# Mutating a minibinder against a histidine kinase-like ATPase domain

The surface covered by this 63-residue minibinder consisted of an exposed β-strand edge, the helix beside it and the adjoining loops of a histidine kinase-like ATPase domain-containing protein.

Target sequence: MERTIVTISDAAPHNWPPRALMGEGGAALLLGVENSVDFVIGPDVAPIEAMERAYATAALLLPRLLKGAPYADRTGDEVQAVLQELVDVTARHCAGAGLVARIAYDGGDVTVSVGDMTGALPAPEVEPGLYLVYRLASDVGQHVGDHGGWVTWASVPCSR

Starting binder: MSREYEITIRATLKDDDDAEDLAELIADLRALGYYVIVEVRNRGGDPIKRIIYSPDEDAVVAV

Structure prediction before any mutation:
């Protein structure tokens, strides 16, 4: 009984991403903008190159996305750490459509997502970087993306 | 055709001047090689305008 995939597209609310990823946030936004940014990392890059690009991109985005938020610097660092691990695991299990990330802020939590990967998120025993994700994020989940791969998301609270 | 580096920034026009800060962000992202897509929305949430900045050209495309 090892299949965890069958119900994600119709999943219970726990597996569904936070409303901020769905465009429903409304708090402290980039330059008077909405709460989210999507970026493509590219399909045919090595995991380390994907991580470097994601880091550089998020370093430009996070100070602006979190402008005025409490604990912005610490939250930005924690989000970067989570993003790095999600990009790494997704790039090593890439579904072939390329890597896409989203960063969203709803005024309380920053949610990052990375897709598309080929299946359910591996156990941390297989992918040790996920221990850091589970330690820093208050919630982690997956859903099936528009291209049939899996998108992994994690929420990092600003109040911690 | 392989997928290019894209970034999408969603903006709601609620005050007038973070234009320079946004322009600087766009320039920095273009320097990283991104096509920068800016989706401008009014307060009702509907997209009004989509602008695309090419990393190689100053082409602007409204959608």
């Amino acid at each position: 009984m090892e299949r965890t995939i069958v119900t994600i597209s119709d999943a219970a609310p726990h597996n569904w991403p936070p409303r901020a990823l769905m465009g429903e946030g409304g708090a402290a936004l980039l330059l008077g903008v909405e709460n989210s940014v999507d970026f493509v990392i590219g399909p045919d890059v090595a995991p380390i190159e994907a991580m470097e690009r994601a880091y550089a991109t998020a370093a430009l985005l996070l100070p602006r996305l979190l402008k005025g938020a409490p604990y912005a610097d610490r939250t930005g660092d924690e989000v970067q750490a989570v993003l790095q691990e999600l990009v790494d695991v997704t790039a090593r299990h890439c579904a072939g459509a390329g890597l896409v990330a989203r960063i969203a802020y709803d005024g309380g939590d920053v949610t990052v997502s990375v897709g598309d990967m080929t299946g359910a998120l591996p156990a941390p025993e297989v992918e040790p970087g996920l221990y850091l994700v589970y330690r820093l994020a208050s919630d982690v989940g997956q859903h099936v993306g528009d291209h049939g791969g899996w998108v992994t998301w994690a929420s990092v609270p600003c109040s911690r | 055709m392989s997928r290019e580096y894209e970034i999408t920034i969603r903006a709601t026009l609620k005050d007038d001047d973070d234009a320079e800060d946004l322009a600087e962000l766009i320039a920095d992202l273009r320097a990283l090689g991104y096509y920068v897509i800016v989706e401008v929305r009014n307060r009702g949430g509907d997209p009004i305008k989509r602008i695309i900045y090419s990393p190689d050209e100053d082409a602007v495309v409204a959608v």

The binder's first strand paired with the target through backbone hydrogen bonds to target E34, D38 and V40, while its first helix laid leucines against target A56, L60 and L61. Every structure and effect described here came from computational prediction, not measurement.

Each variant was built on the best design so far, and its mutations were kept only if predicted binding improved. Residues belong to the binder unless labelled as the target's.

## 1. Y5W

Y5, on the first strand, rested against target I41 and R53. Computed binding was essentially unaltered by Y5W. Tryptophan kept both contacts and reached target G42 and V45, and E4 gained a backbone hydrogen bond to target G42. The added contact apparently offered no net advantage, and tyrosine stayed.

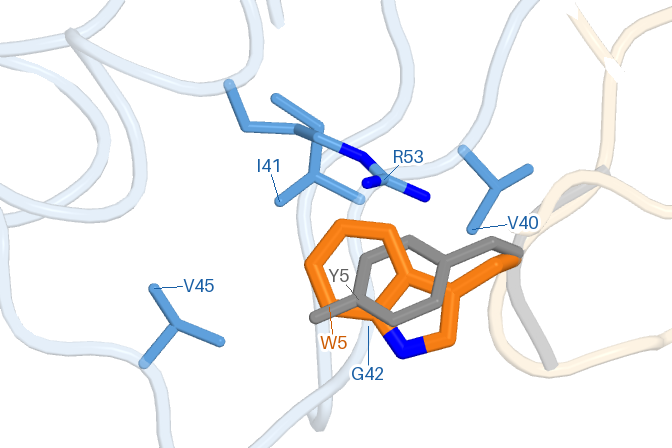
Y5W, with the old side chain gray, the new one orange and target residues, including I41, V45 and R53, blue. Only one of the repeated predictions is pictured each time, with dashes for its possible hydrogen bonds; the text goes by what most predictions agree on, which may be fewer bonds.

## 2. D18P

D18, in the first helix, touched target L31. Applied to this binder, D18P was predicted to be highly detrimental. No reliable binding pose emerged. Proline lacks a backbone amide hydrogen and restricts backbone angles, so it may have distorted the helix.

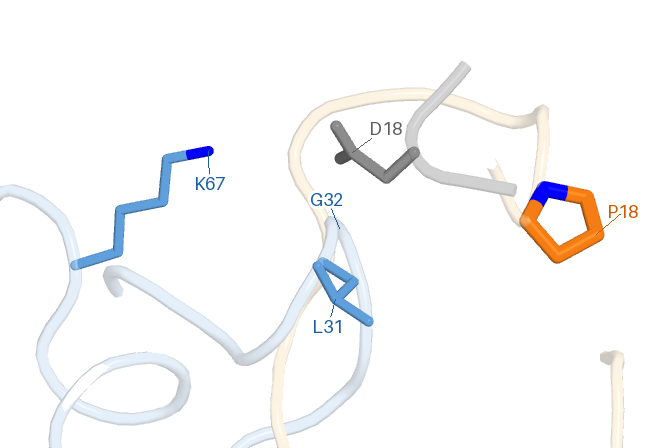
D18P, overlaid on the earlier pose, near target L31, G32 and K67.

## 3. I7K and T12Y

On the first strand, I7 nestled among target V37, F39 and L61, while T12 grazed target G32, V33 and E34. With I7K and T12Y applied, predicted binding was greatly reduced. The binder could not be placed with confidence. Burying a charge among hydrophobic residues was a plausible cause, although neither mutation was tested alone.

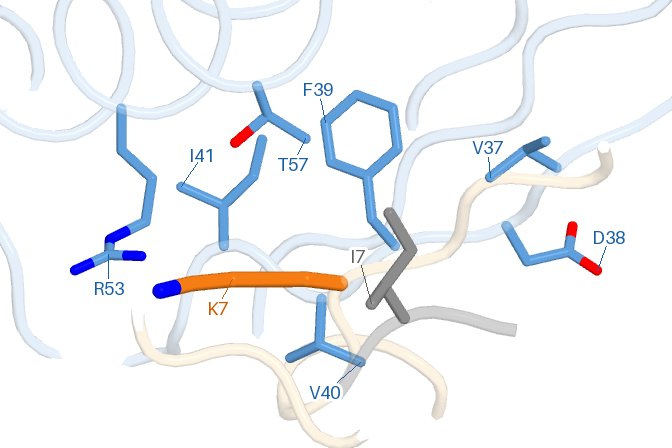
I7K, overlaid on the earlier pose, near target V37, F39 and T57.

## 4. R3Q and Y34H

Both positions lay in loops: R3 brushed target V40, and Y34 leaned on target F39 and T57, hydrogen-bonding to the latter. Relative to the best design so far, R3Q with Y34H made the modelled interaction weaker. Q3 had no stable contact, H34 kept only the hydrogen bond, and the binder shifted. Losing tyrosine's packing may have been responsible.

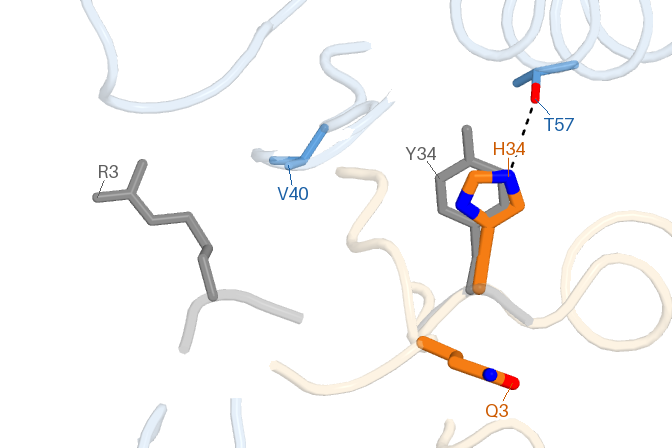
Y34H and R3Q near target V40 and T57, with the old binder overlaid on the new pose.

## 5. Y5D and Y34H

Y5 lay against target I41 and R53, and Y34 against target F39 and T57. Much weaker binding was computed for Y5D with Y34H. There was no trustworthy pose to inspect, but replacing both tyrosines perhaps removed too much packing between the target's strand and helix.

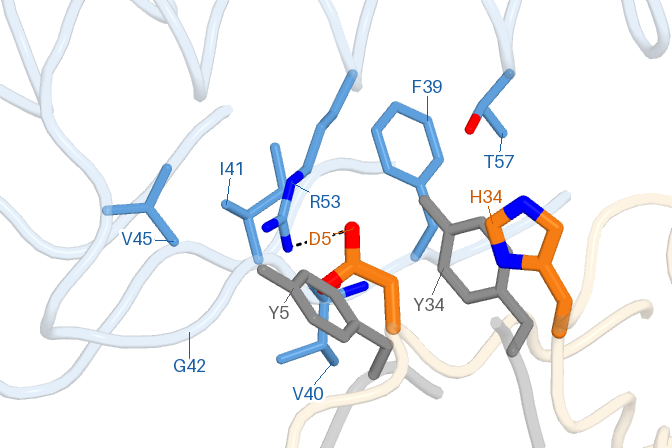
Y5D and Y34H near target F39, I41, R53 and T57.

## 6. Y5H and D46S

Y5 contacted target I41 and R53, whereas the loop residue D46 had no lasting target contact. Together, Y5H and D46S were predicted to be beneficial, and both were carried forward.

H5 preserved the packing and added hydrogen bonds to target R53 and the backbone of target G42. R3 gained a salt bridge to target D44, Y34 met target R53, and S46 made no stable contact. A compact ring able to hydrogen-bond plausibly suited this partly polar site, though D46S may have contributed indirectly.

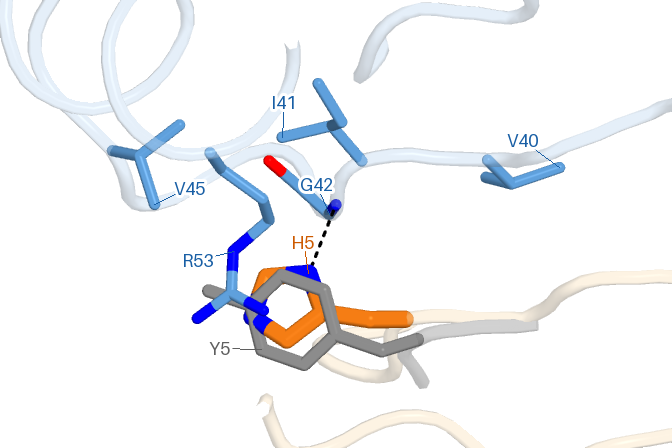
Y5H near target I41, G42 and R53.

## 7. H5Y and A11R

H5 engaged target I41, G42 and R53, while A11, farther along the strand, had no consistent target partner. With H5Y and A11R applied, expected binding was sharply reduced. Tyrosine kept the packing without the hydrogen bonds, R3 lost its salt bridge, and R11 only skimmed target E34 and N35. This fitted a role for histidine's hydrogen bonds, but the bulky arginine could also have hurt.

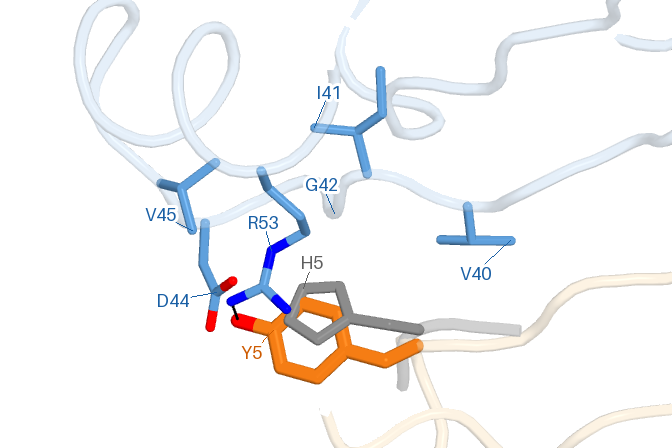
H5Y near target I41, G42, D44 and R53.

## 8. Y34L

Y34 sat against target F39, R53 and T57, with a hydrogen bond to the threonine. Compared with the best design so far, Y34L made the predicted interaction far weaker. Leucine scarcely reached target T57, the binder moved, and L32 lost its backbone hydrogen bond to target R53. Hydrophobicity alone seemed unable to replace tyrosine's reach, ring and hydroxyl.

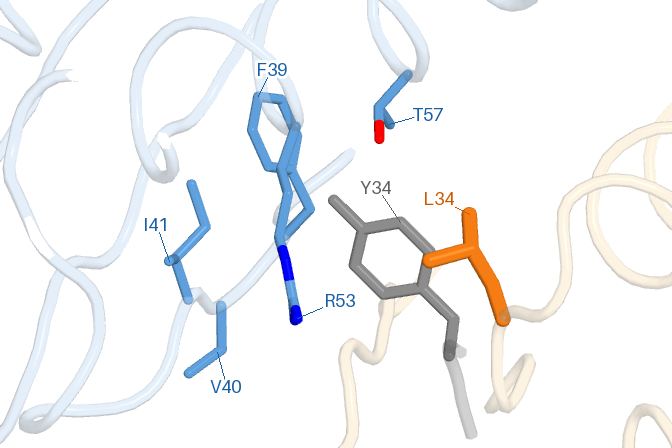
Y34L near target F39, R53 and T57.

## 9. D21L and L32E

In the first helix, D21 formed a salt bridge with target R64, while L32 touched target A56 and made a backbone hydrogen bond to target R53. Computed binding was much weaker for D21L with L32E. In a shifted pose, L21 met target K67, E32 met target L60, and H5 lost both hydrogen bonds. A carboxylate beside hydrophobic surface was probably costly, as the lost salt bridge may also have been.

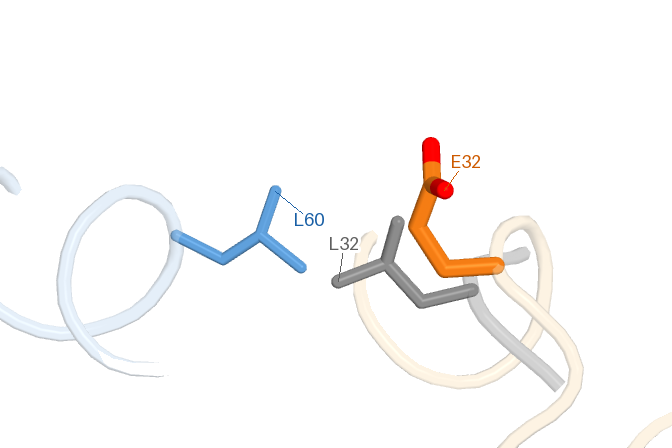
L32E near target L60, with the old binder overlaid on the new pose.

## 10. R3Y

R3, in the N-terminal loop, formed a salt bridge with target D44. Applied to this binder, R3Y was predicted to be roughly neutral, so it was not kept. Tyrosine rested on target P43, and I9 gained contact with target V33. Either the salt bridge mattered little or the new packing compensated.

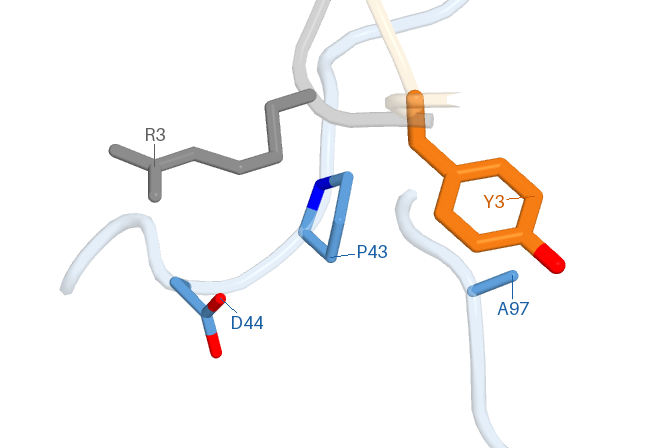
R3Y near target P43, D44 and A97.

## 11. D21Q and L32E

D21 paired with target R64, and L32 contacted target R53 and A56. With D21Q and L32E applied, modelled binding was greatly reduced. The binder shifted, leaving Q21 against target K67 and E32 hardly touching target L60. New salt bridges from E24 and D28 to target R64 did not rescue it. L32E was again a suspect, but both variants containing it also removed D21.

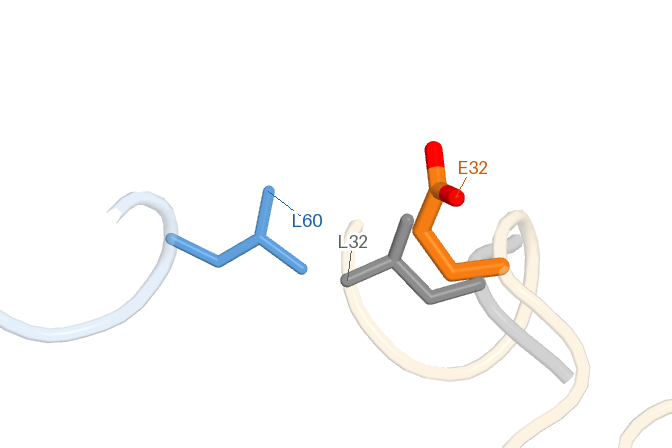
L32E beside target L60, with the old binder superimposed on the new pose.

## 12. E24Q and G33A

E24, in the first helix, lightly touched target R64, and G33, in the following loop, grazed target R53. Relative to the best design so far, E24Q with G33A made the predicted interaction far weaker. No dependable pose was found, and such slight contacts did not explain the loss. The turn after the helix may have needed backbone angles that favor glycine.

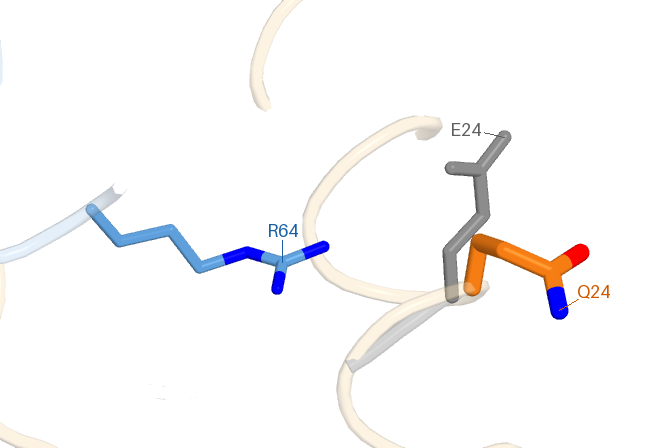
E24Q, overlaid on the earlier pose, near target R64.

## 13. L25W

L25, in the first helix, fitted against target L60, L61 and R64. Much weaker binding was computed for L25W. Tryptophan reached target V33 and V37 but left target L60. I9 lost contact with target V37, and R3 and D21 lost their salt bridges, although D28 gained one. The large ring probably crowded a space suited to leucine.

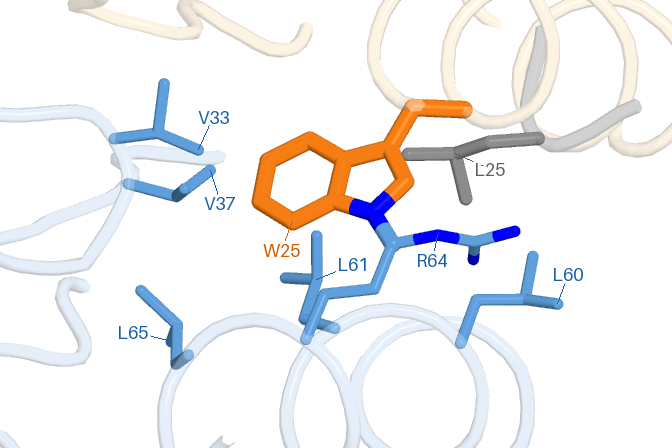
L25W among target V33, V37, L60, L61 and R64.

## 14. H5Q

H5 lay against target I41 and R53 and hydrogen-bonded to target G42 and R53. In this binder, H5Q was predicted to be detrimental. Glutamine retained only the bond to the target G42 backbone, and salt bridges elsewhere rearranged. Polarity without a ring seemed insufficient here.

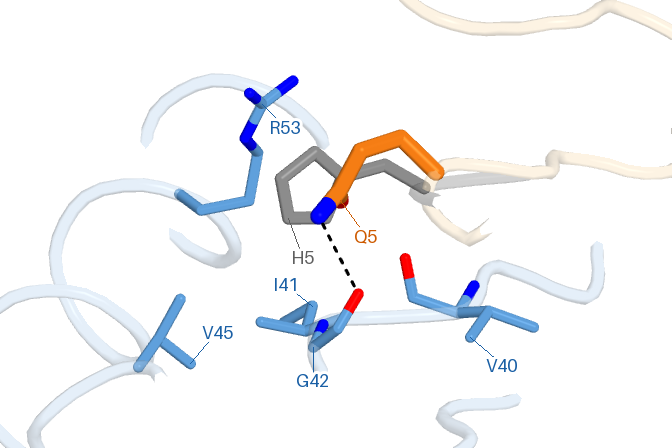
H5Q near target I41, G42 and R53.

## 15. N42W

N42, on the second strand, made no stable contact with the target. With N42W applied, predicted binding was enhanced, and the mutation was carried forward. W42 made no stable contact either, and Y34 lost its packing against target R53, so the contacts did not explain the gain. Tryptophan favors strands more than asparagine does and may have steadied the fold.

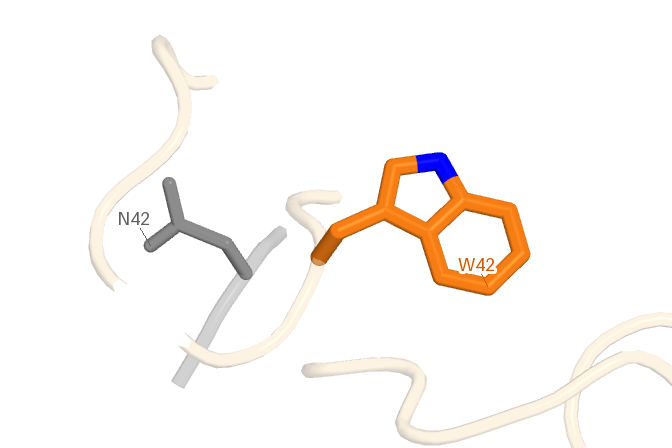
N42W, with no target residue close enough to draw.

## 16. E20R

E20, in the first helix, had no persistent target contact. Relative to the best design so far, E20R made the predicted interaction neither appreciably stronger nor weaker, and it was not kept. Arginine also found no partner on the target, which probably explained why reversing the charge was tolerated.

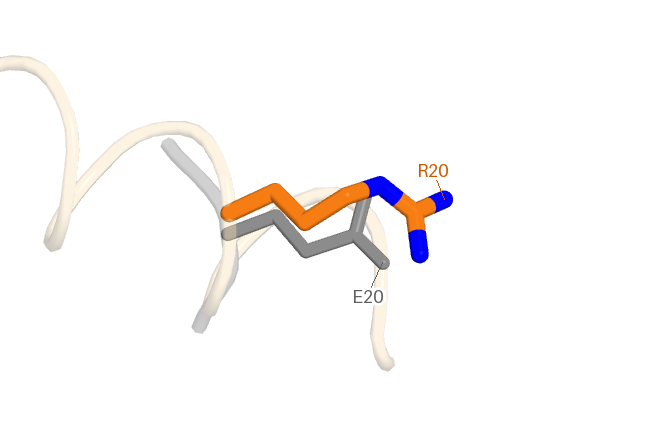
E20R, with no target residue near enough to show.

## What the target wants from a binder

The best design overall carried Y5H, N42W and D46S, and its predicted binding was far better than that of the starting binder, with a confidently modelled interface.

Final binder: MSREHEITIRATLKDDDDAEDLAELIADLRALGYYVIVEVRWRGGSPIKRIIYSPDEDAVVAV

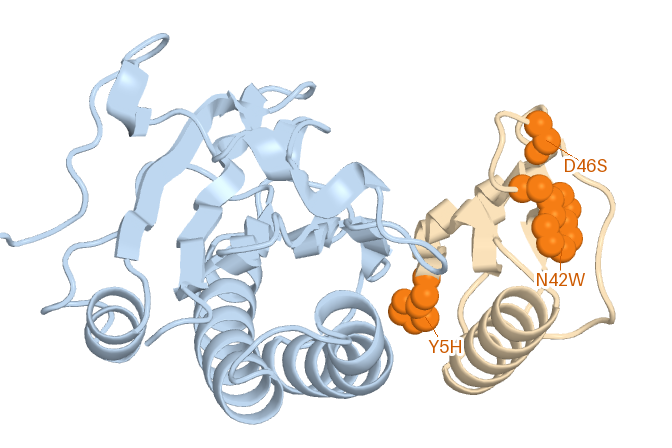
The final complex, with the target pale blue, the binder pale orange and the side chains changed from the start as orange spheres.

The predictions favored a binder strand paired through E6 and T8 with the backbone of target V40 and D38, with hydrophobic I7 and I9 covering target V33, V37, F39 and L61. Alongside it, leucines at 25, 29 and 32 covered the target helix around L60, and an acidic residue at 21 met target R64. The preferred rings both packed and hydrogen-bonded: histidine at 5, beside target I41, G42 and R53, and tyrosine at 34, against target T57. Tryptophan at 42 was favored despite lying outside the interface.

The predictions disfavored proline at 18, tryptophan at 25, leucine at 34 and glutamine in place of H5. Charges at 7 or 32 and replacement of G33 also looked worth avoiding, though that evidence came only from paired mutations.